# A nanobody against an integrase DNA-binding domain

The starting design was a 126-residue nanobody whose CDR loops lay across a helix and the neighbouring strands of its target, an integrase DNA-binding domain-containing protein from Alteromonadales. All structures and binding effects described here were computed rather than measured.

Target sequence: MGLTSSQLQKLLNKIHDKPFELSDRDSLGVRVSAKGKVAWQYRFRINKKSDRVTLGYYPDITIADARLKVPLLRGSVRQIMAEN

Starting nanobody: EVQLVESGGGVVQPGGSLRLSCAASGFDIMFYAMYWYRQAAGIERELIASIVLGVFIDYVDSVKGRFTISRDNSENTMYLQMNSLRAEDTGLYYCAKEASQEEDTGDDLDDGPIVWGQGTLVTVSS

Here is the predicted structure of the unmutated complex.
């Protein structure tokens, strides 16, 4: 299971006490701002250190669109690690 | 210490070209979202170009076809090639990176946490 449009629509453009994050699958998730801006994030690990990057925002980037980026992102991280 | 140093700004005539550089230290630019912003006098900074993990490049409409973002990983440097410059392109140009988890202060910014360079001035005038 993962994130659904219904879940994200309930969070979008709503006031929250503070920013928070929800996971989808395959290192993909969202960060939701206090004003309800929904940012797609991809998490990765290099040399036992974790970090993340923002890919864009829901709903401009749909759940399906975000998930399609994951194989490319994983490949890019893997290539960077192999070249070092 | 994370640092971003912009260079390459100057005075140029309309229709001219400039290439801006953003030399990064303290981190590897390939692991982050990197940005170019610009700020004209009296307005807020405007995001104009981005590159994410070296694969996803995006531009605002006003610069598409005229500006090209690129990077050289061996020099840890990002570039902005600006062609067909116009008077409205005049402004202070910043490179920026998405903050790492350690750099994230918890501030609620619309574009998320951002680490900035000092800027390089571009003036397009006859």
């Amino acid at each position: 299971m993962g994130l659904t449009s219904s879940q994200l629509q309930k969070l979008l453009n709503k006031i929250h006490d503070k920013p928070f994050e929800l996971s989808d699958r395959d290192s993909l998730g969202v960060r939701v701002s206090a004003k309800g801006k929904v940012a797609w994030q991809y998490r990765f690990r290099i040399n036992k250190k974790s970090d993340r990057v923002t890919l864009g925002y829901y709903p401009d980037i749909t759940i399906a669109d975000a998930r399609l980026k994951v194989p490319l992102l994983r490949g890019s991280v893997r290539q960077i690690m192999a070249e070092n | 210490e994370v640092q971003l140093v912009e260079s390459g700004g100057g005075v140029v005539q309309p229709g001219g070209s400039l290439r801006l550089s953003c030399a990064a230290s303290g981190f590897d630019i390939m692991f982050y979202a990197m940005y170019w912003y610009r700020q004209a006098a009296g307005i807020e900074r405007e995001l104009i170009a981005s590159i994410v993990l070296g694969v996803f490049i995006d531009y605002v409409d006003s610069v598409k076809g005229r500006f090209t973002i690129s990077r050289d990983n061996s020099e840890n440097t990002m570039y902005l090639q600006m062609n067909s410059l116009r008077a409205e392109d005049t402004g202070l140009y910043y490179c920026a990176k998405e903050a790492s988890q350690e750099e994230d202060t918890g501030d609620d910014l619309d574009d998320g946490p951002i680490v900035w360079g000092q800027g390089t001035l571009v003036t397009v005038s006859s």

Numbering is sequential along each chain and follows no antibody scheme.

In CDR1, Met30 and Phe31 rested on target Ile80, while Tyr32 hydrogen-bonded to target Asp51. In CDR2, Val52 and Leu53 covered target Val53, and Phe56 leaned on the helix. CDR3 was more polar, making hydrogen bonds along the target strand from Asp51 to Thr54 and salt bridges through its own Asp104 and Asp111. This design served as the first lead.

## The helix face and the charged strands

Compared with the current lead, the binder carrying F56W showed a loss of predicted affinity. Phe56 had packed against Lys69, Leu72 and Leu73 of the target helix. The variant could not be placed reliably, so crowding by the larger indole ring is only a plausible explanation.

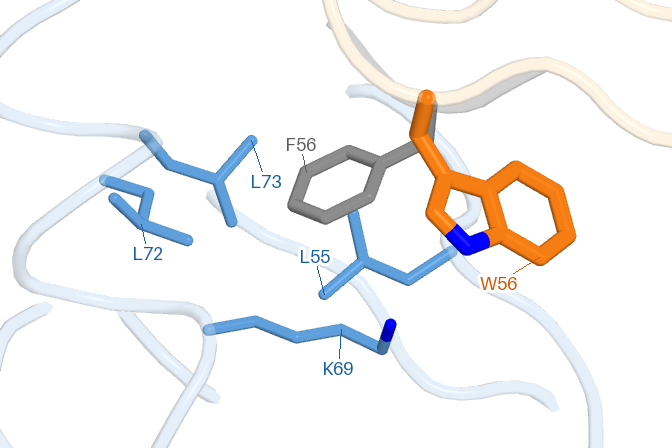
F56W laid onto the earlier pose, with the old side chain gray, the new one orange, and target Leu55, Lys69, Leu72 and Leu73 blue. Only one of the repeated predictions is pictured each time, with dashes for its possible hydrogen bonds; the text goes by what most predictions agree on, which may be fewer bonds.

The design combining S100R and D110L was predicted to perform far worse than the current lead. Both CDR3 positions had been peripheral, with Ser100 grazing target Asp51 and Arg52, and Asp110 grazing target Lys35 and Lys37. No dependable pose emerged. Making the loop more positive may suit this basic surface poorly, but the swaps' effects could not be separated.

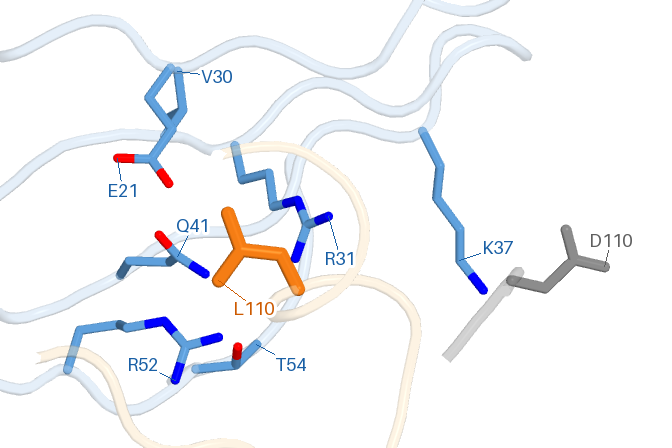
D110L laid onto the earlier pose, with target Arg31, Lys37 and Arg52 among the residues drawn.

As for S100E, the binder ended up with far weaker predicted binding. Its placement was uncertain, and serine's faint contacts did not explain so large a loss. Although glutamate could in principle pair with target Arg52, the loop may need a small residue here.

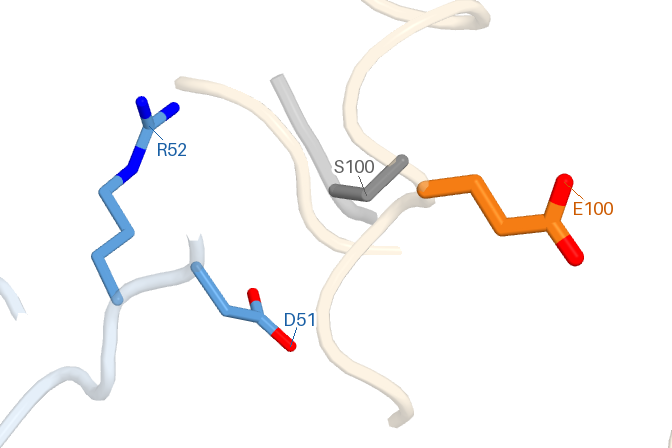
S100E beside target Asp51 and Arg52.

With L53M, the binder was expected to bind about as tightly as the current lead. Methionine kept this CDR2 position's contact with target Val53 and its backbone hydrogen bond to target Ser76, and also reached target Phe44, Leu73 and Val77. Elsewhere, binder Tyr32 gained packing while Val52 and Gln101 lost some. The changes may have cancelled out, and leucine stayed.

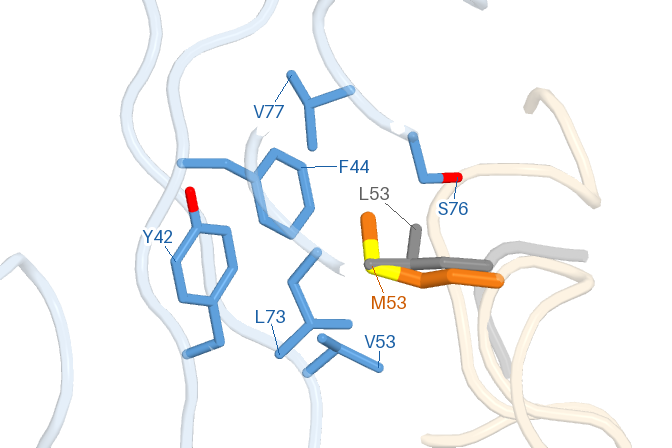
L53M among target Phe44, Val53, Leu73, Ser76 and Val77.

The computed effect of D104N with D111I was strongly negative. In CDR3, Asp104 had formed salt bridges with target Arg31 and Arg52, and Asp111 with target Lys37. Neither replacement carries a charge, which probably mattered, but the design had no trustworthy pose and neither swap was isolated.

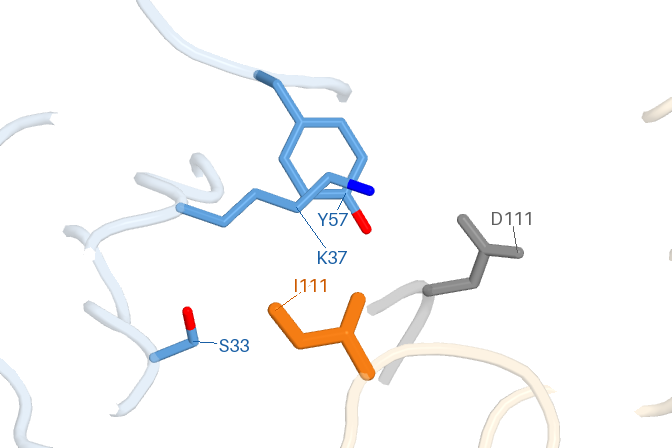
D111I laid onto the earlier pose near target Ser33, Lys37 and Tyr57.

Relative to the current lead, the binder carrying F56L and A99G lost predicted affinity. Phe56 had covered the target helix, and the backbone of Ala99 in CDR3 had hydrogen-bonded to target Arg52. Glycine can make that bond too, but may loosen the loop. With no reliable model of the complex, this pair alone could not show which swap was responsible.

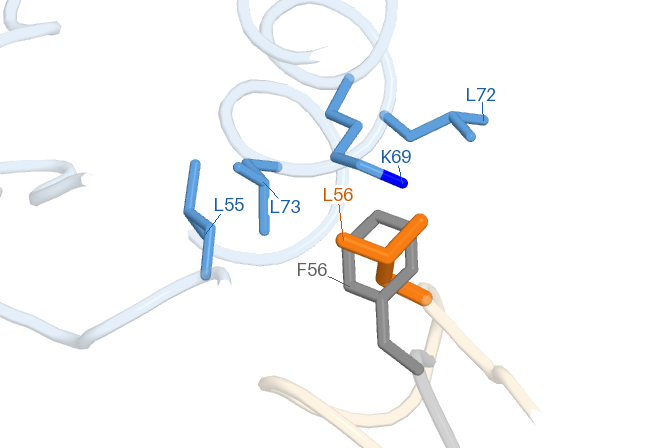
F56L beside target Leu55, Lys69, Leu72 and Leu73.

The E98F design performed worse than the current lead in the predictions. Glu98 in CDR3 had packed against target Val53 and Thr54, hydrogen-bonding to both the backbone and side chain of that threonine. A phenyl ring can make neither bond, a likely reason for the loss, although the new binding geometry remained unresolved.

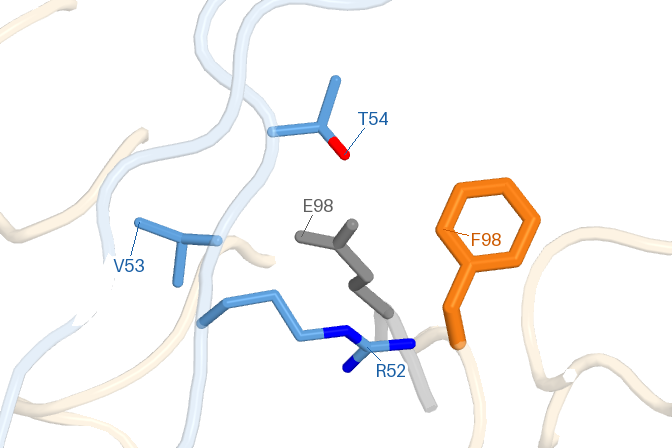
E98F laid onto the earlier pose near target Arg52, Val53 and Thr54.

## The hydrophobic patch and its borders

As for F31I, the binder ended up with better predicted binding, and this design became the current lead. Phe31 in CDR1 had touched target Ile46 and Ile80. Isoleucine kept both and added target Phe44, while binder Tyr32 gained packing against target Asp51. The compact, branched side chain seemed to fit better where strand meets helix.

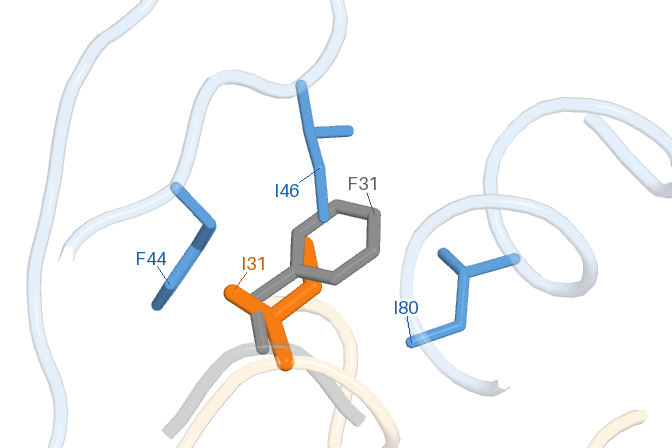
F31I among target Phe44, Ile46 and Ile80.

With S100Y, the binder was expected to bind far less tightly than the current lead. No convincing pose was found to compare with serine's light touch on target Asp51 and Arg52. Since neutral tyrosine and acidic glutamate both fared badly, size or loop shape seemed a likelier cause than charge alone.

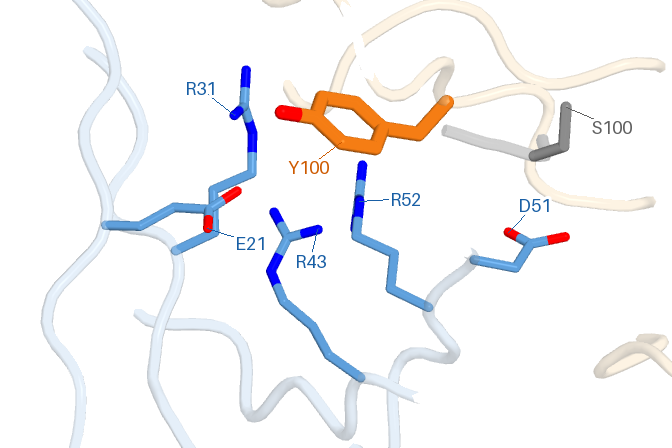
S100Y with target Arg31, Arg43, Asp51 and Arg52.

The modelled effect of S100Y together with D110Q was strongly negative. In the current lead, Asp110 hydrogen-bonded to target Ser33 and lay against target Lys37, but the variant's contacts could not be established. S100Y had already been very costly alone, so this design said little about glutamine.

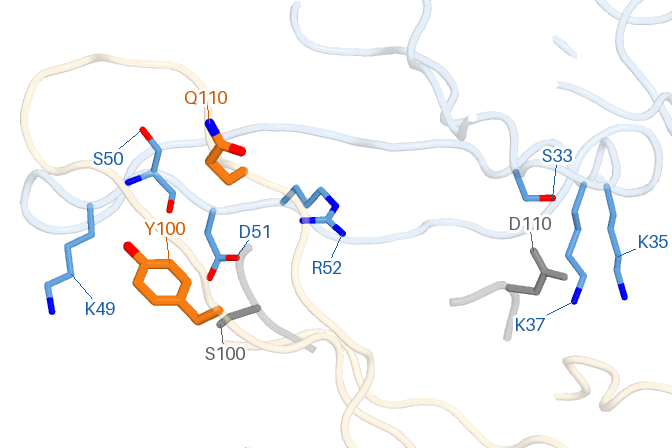
S100Y and D110Q with target Ser33, Lys37, Asp51 and Arg52.

In comparison to the current lead, the binder carrying Y32L and V52Y showed a large loss of predicted affinity. Leu32 gave up tyrosine's hydrogen bond and packing with target Asp51 and only brushed target Phe44. Tyr52 reached beyond target Val53 to Leu55 and Leu73, but binder Phe56 lost target Lys69, and binder Gln101 stopped packing against target Asp51. Either the missing polar contact or the added bulk in CDR2 could have been responsible.

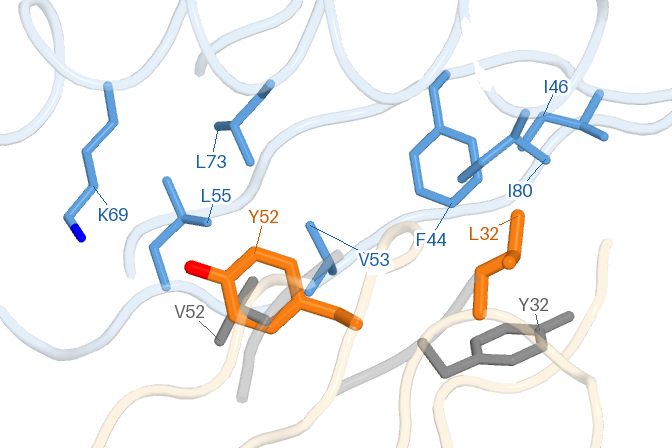
V52Y and Y32L with target Phe44, Val53, Leu55 and Leu73.

The design with F56L alone was predicted to outperform the current lead and replaced it, carrying F31I forward. Leucine kept target Lys69 and Leu73 but released Leu72. Meanwhile, binder Leu53 gained target Phe44, and binder Asp110 gained target Lys35. A smaller side chain may have let CDR2 settle more comfortably. This cast suspicion on A99G in the earlier pair, although that design had also lacked Ile31.

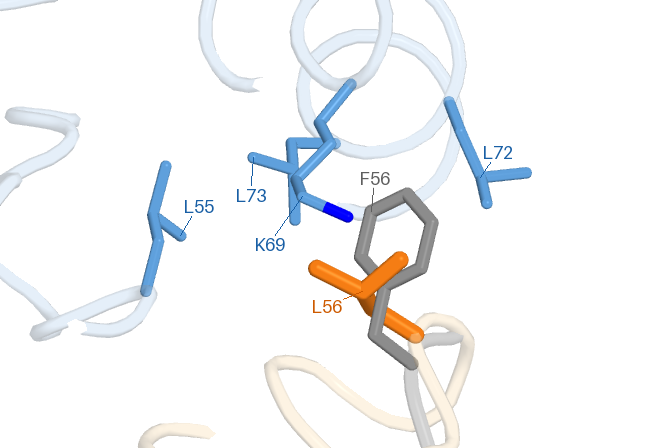
F56L against target Leu55, Lys69, Leu72 and Leu73.

## Along CDR3 and across CDR2

As for Y32G with G112L, the binder ended up binding better in the predictions, and both swaps joined the current lead. Gly32 lost the hydrogen bond to target Asp51 and merely skimmed target Val53, which binder Ala33 now packed against. In CDR3, Gly112 had made no lasting contact, whereas leucine lay against target Arg31 and Arg52, whose long side chains offer nonpolar surface as well as charge.

Nearby, binder Asp108 and Leu109 gained backbone hydrogen bonds to target Arg31 and Ala34, respectively, while contacts with target Pro19 and Ser33 disappeared. A better-seated CDR3 is a reasonable explanation, but neither swap could be credited alone.

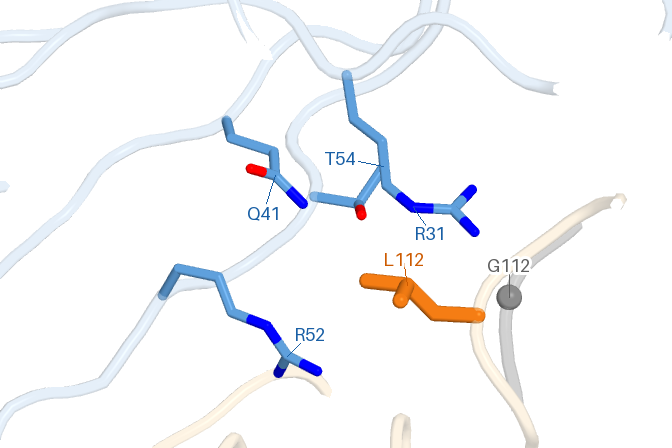
G112L with target Arg31, Gln41, Arg52 and Thr54.

With L53Y and A99G, the binder was expected to bind far less tightly than the current lead. Tyr53 retained most of leucine's contacts, trading target Tyr42 for Ile80, but binder Ile31 lost target Phe44 and Ile46. Gly99 no longer made the backbone hydrogen bond to target Arg52. Gains elsewhere, including a salt bridge from binder Asp58 to target Lys69, did not compensate. The ring may have displaced CDR1, the glycine may have loosened CDR3, or both.

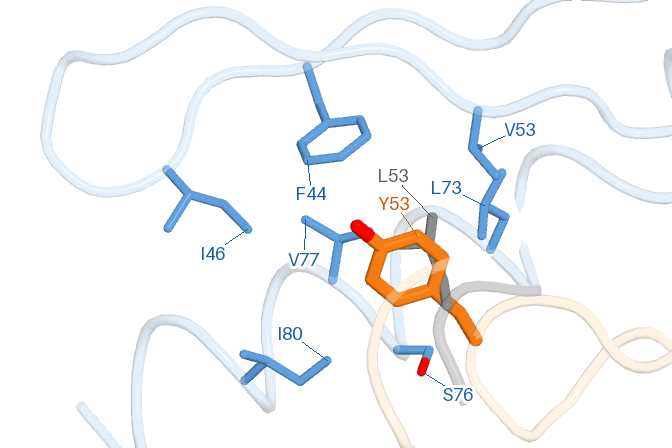
L53Y among target Phe44, Ile46, Val53, Leu73, Val77 and Ile80.

The predicted effect of D111W on binding was negative. Asp111 had made a salt bridge to target Lys37 and a hydrogen bond to target Tyr57, while tryptophan found no stable partner. The backbone bonds from binder Asp108 and Leu109 also vanished, suggesting that the aspartate helped anchor this stretch of CDR3.

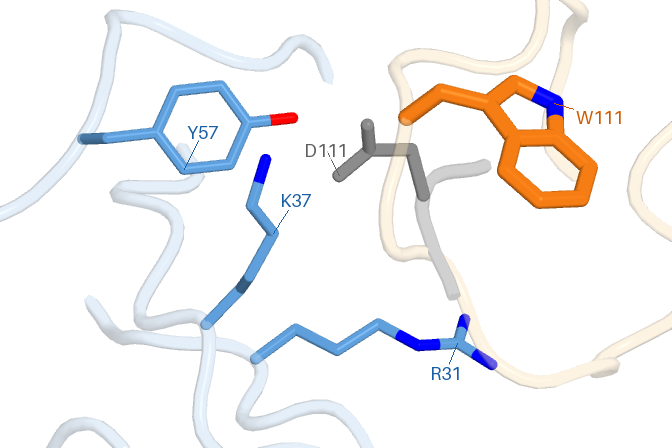
D111W near target Arg31, Lys37 and Tyr57.

Compared with the current lead, the binder carrying S100N showed lower computed affinity. Like serine, asparagine hardly engaged target Asp51 and Arg52, so local contacts did not explain the loss. Farther along, binder Asp110 gained hydrogen bonds to target Ser33 and Lys37, while binder Asp108 and Leu109 lost theirs. Even a modest enlargement here may have shifted the loop.

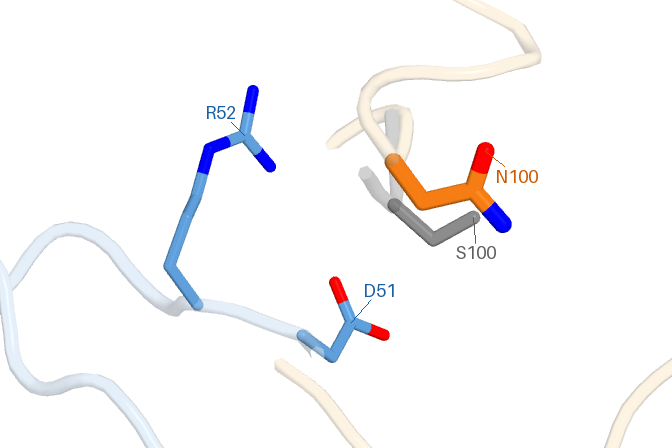
S100N beside target Asp51 and Arg52.

The L56V design was predicted to perform worse than the current lead. Valine kept target Lys69 and Leu73 and even added Leu72. However, binder Leu53 lost target Val77, and the backbone bonds from binder Asp108 and Leu109 again disappeared. The shorter side chain may have drawn the nanobody toward this part of the helix at the expense of contacts elsewhere.

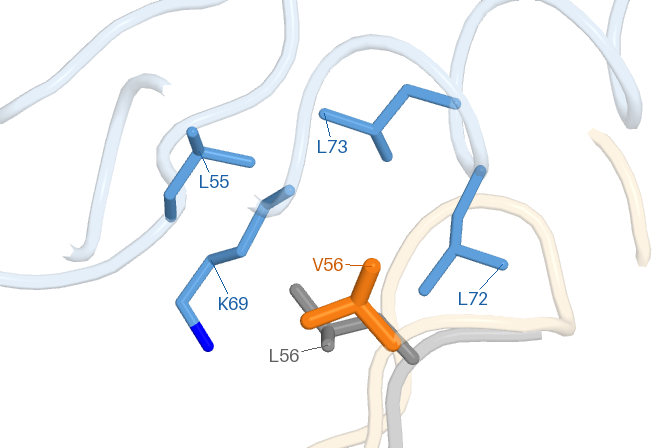
L56V against target Leu55, Lys69, Leu72 and Leu73.

## The whole interface

The best design carried F31I, Y32G, F56L and G112L. It was predicted to bind far better than the start, and its interface was modelled with confidence.

Final nanobody: EVQLVESGGGVVQPGGSLRLSCAASGFDIMIGAMYWYRQAAGIERELIASIVLGVLIDYVDSVKGRFTISRDNSENTMYLQMNSLRAEDTGLYYCAKEASQEEDTGDDLDDLPIVWGQGTLVTVSS

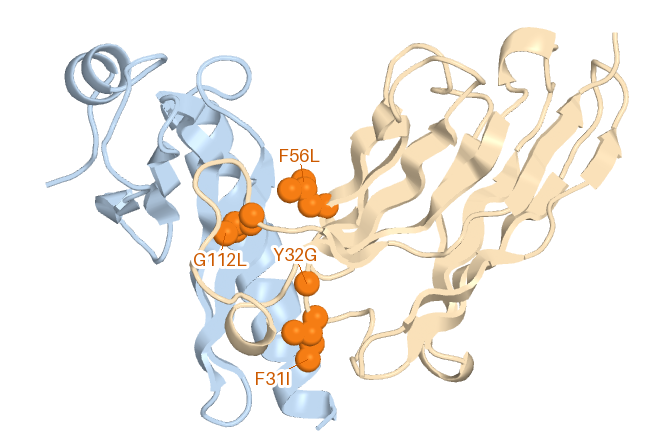
The final complex, with the target pale blue, the binder pale orange, and side chains that differ from the start as orange spheres.

On the target's hydrophobic face, the predictions favored medium-sized aliphatic side chains. Binder Ile31 suited target Phe44, Ile46 and Ile80, and binder Leu53 spanned strands and helix, where methionine had done about as well. At binder position 56, leucine was preferred to phenylalanine or valine, and tryptophan was disfavored.

On the polar face, they favored keeping the binder's acidic CDR3 residues: Glu98 for target Thr54, Asp111 for target Lys37 and Tyr57, and probably Asp104 for target Arg52. Backbone hydrogen bonds, including that of binder Ala99, ran alongside them. Binder Leu112, resting on the target's arginines, was supported only in combination with Gly32.

The predictions argued against enlarging binder Ser100 or putting aromatic rings in place of Glu98 or Asp111. Tyrosine at binder position 52 or 53 and glycine at 99 also looked unfavorable, though each appeared only alongside another swap.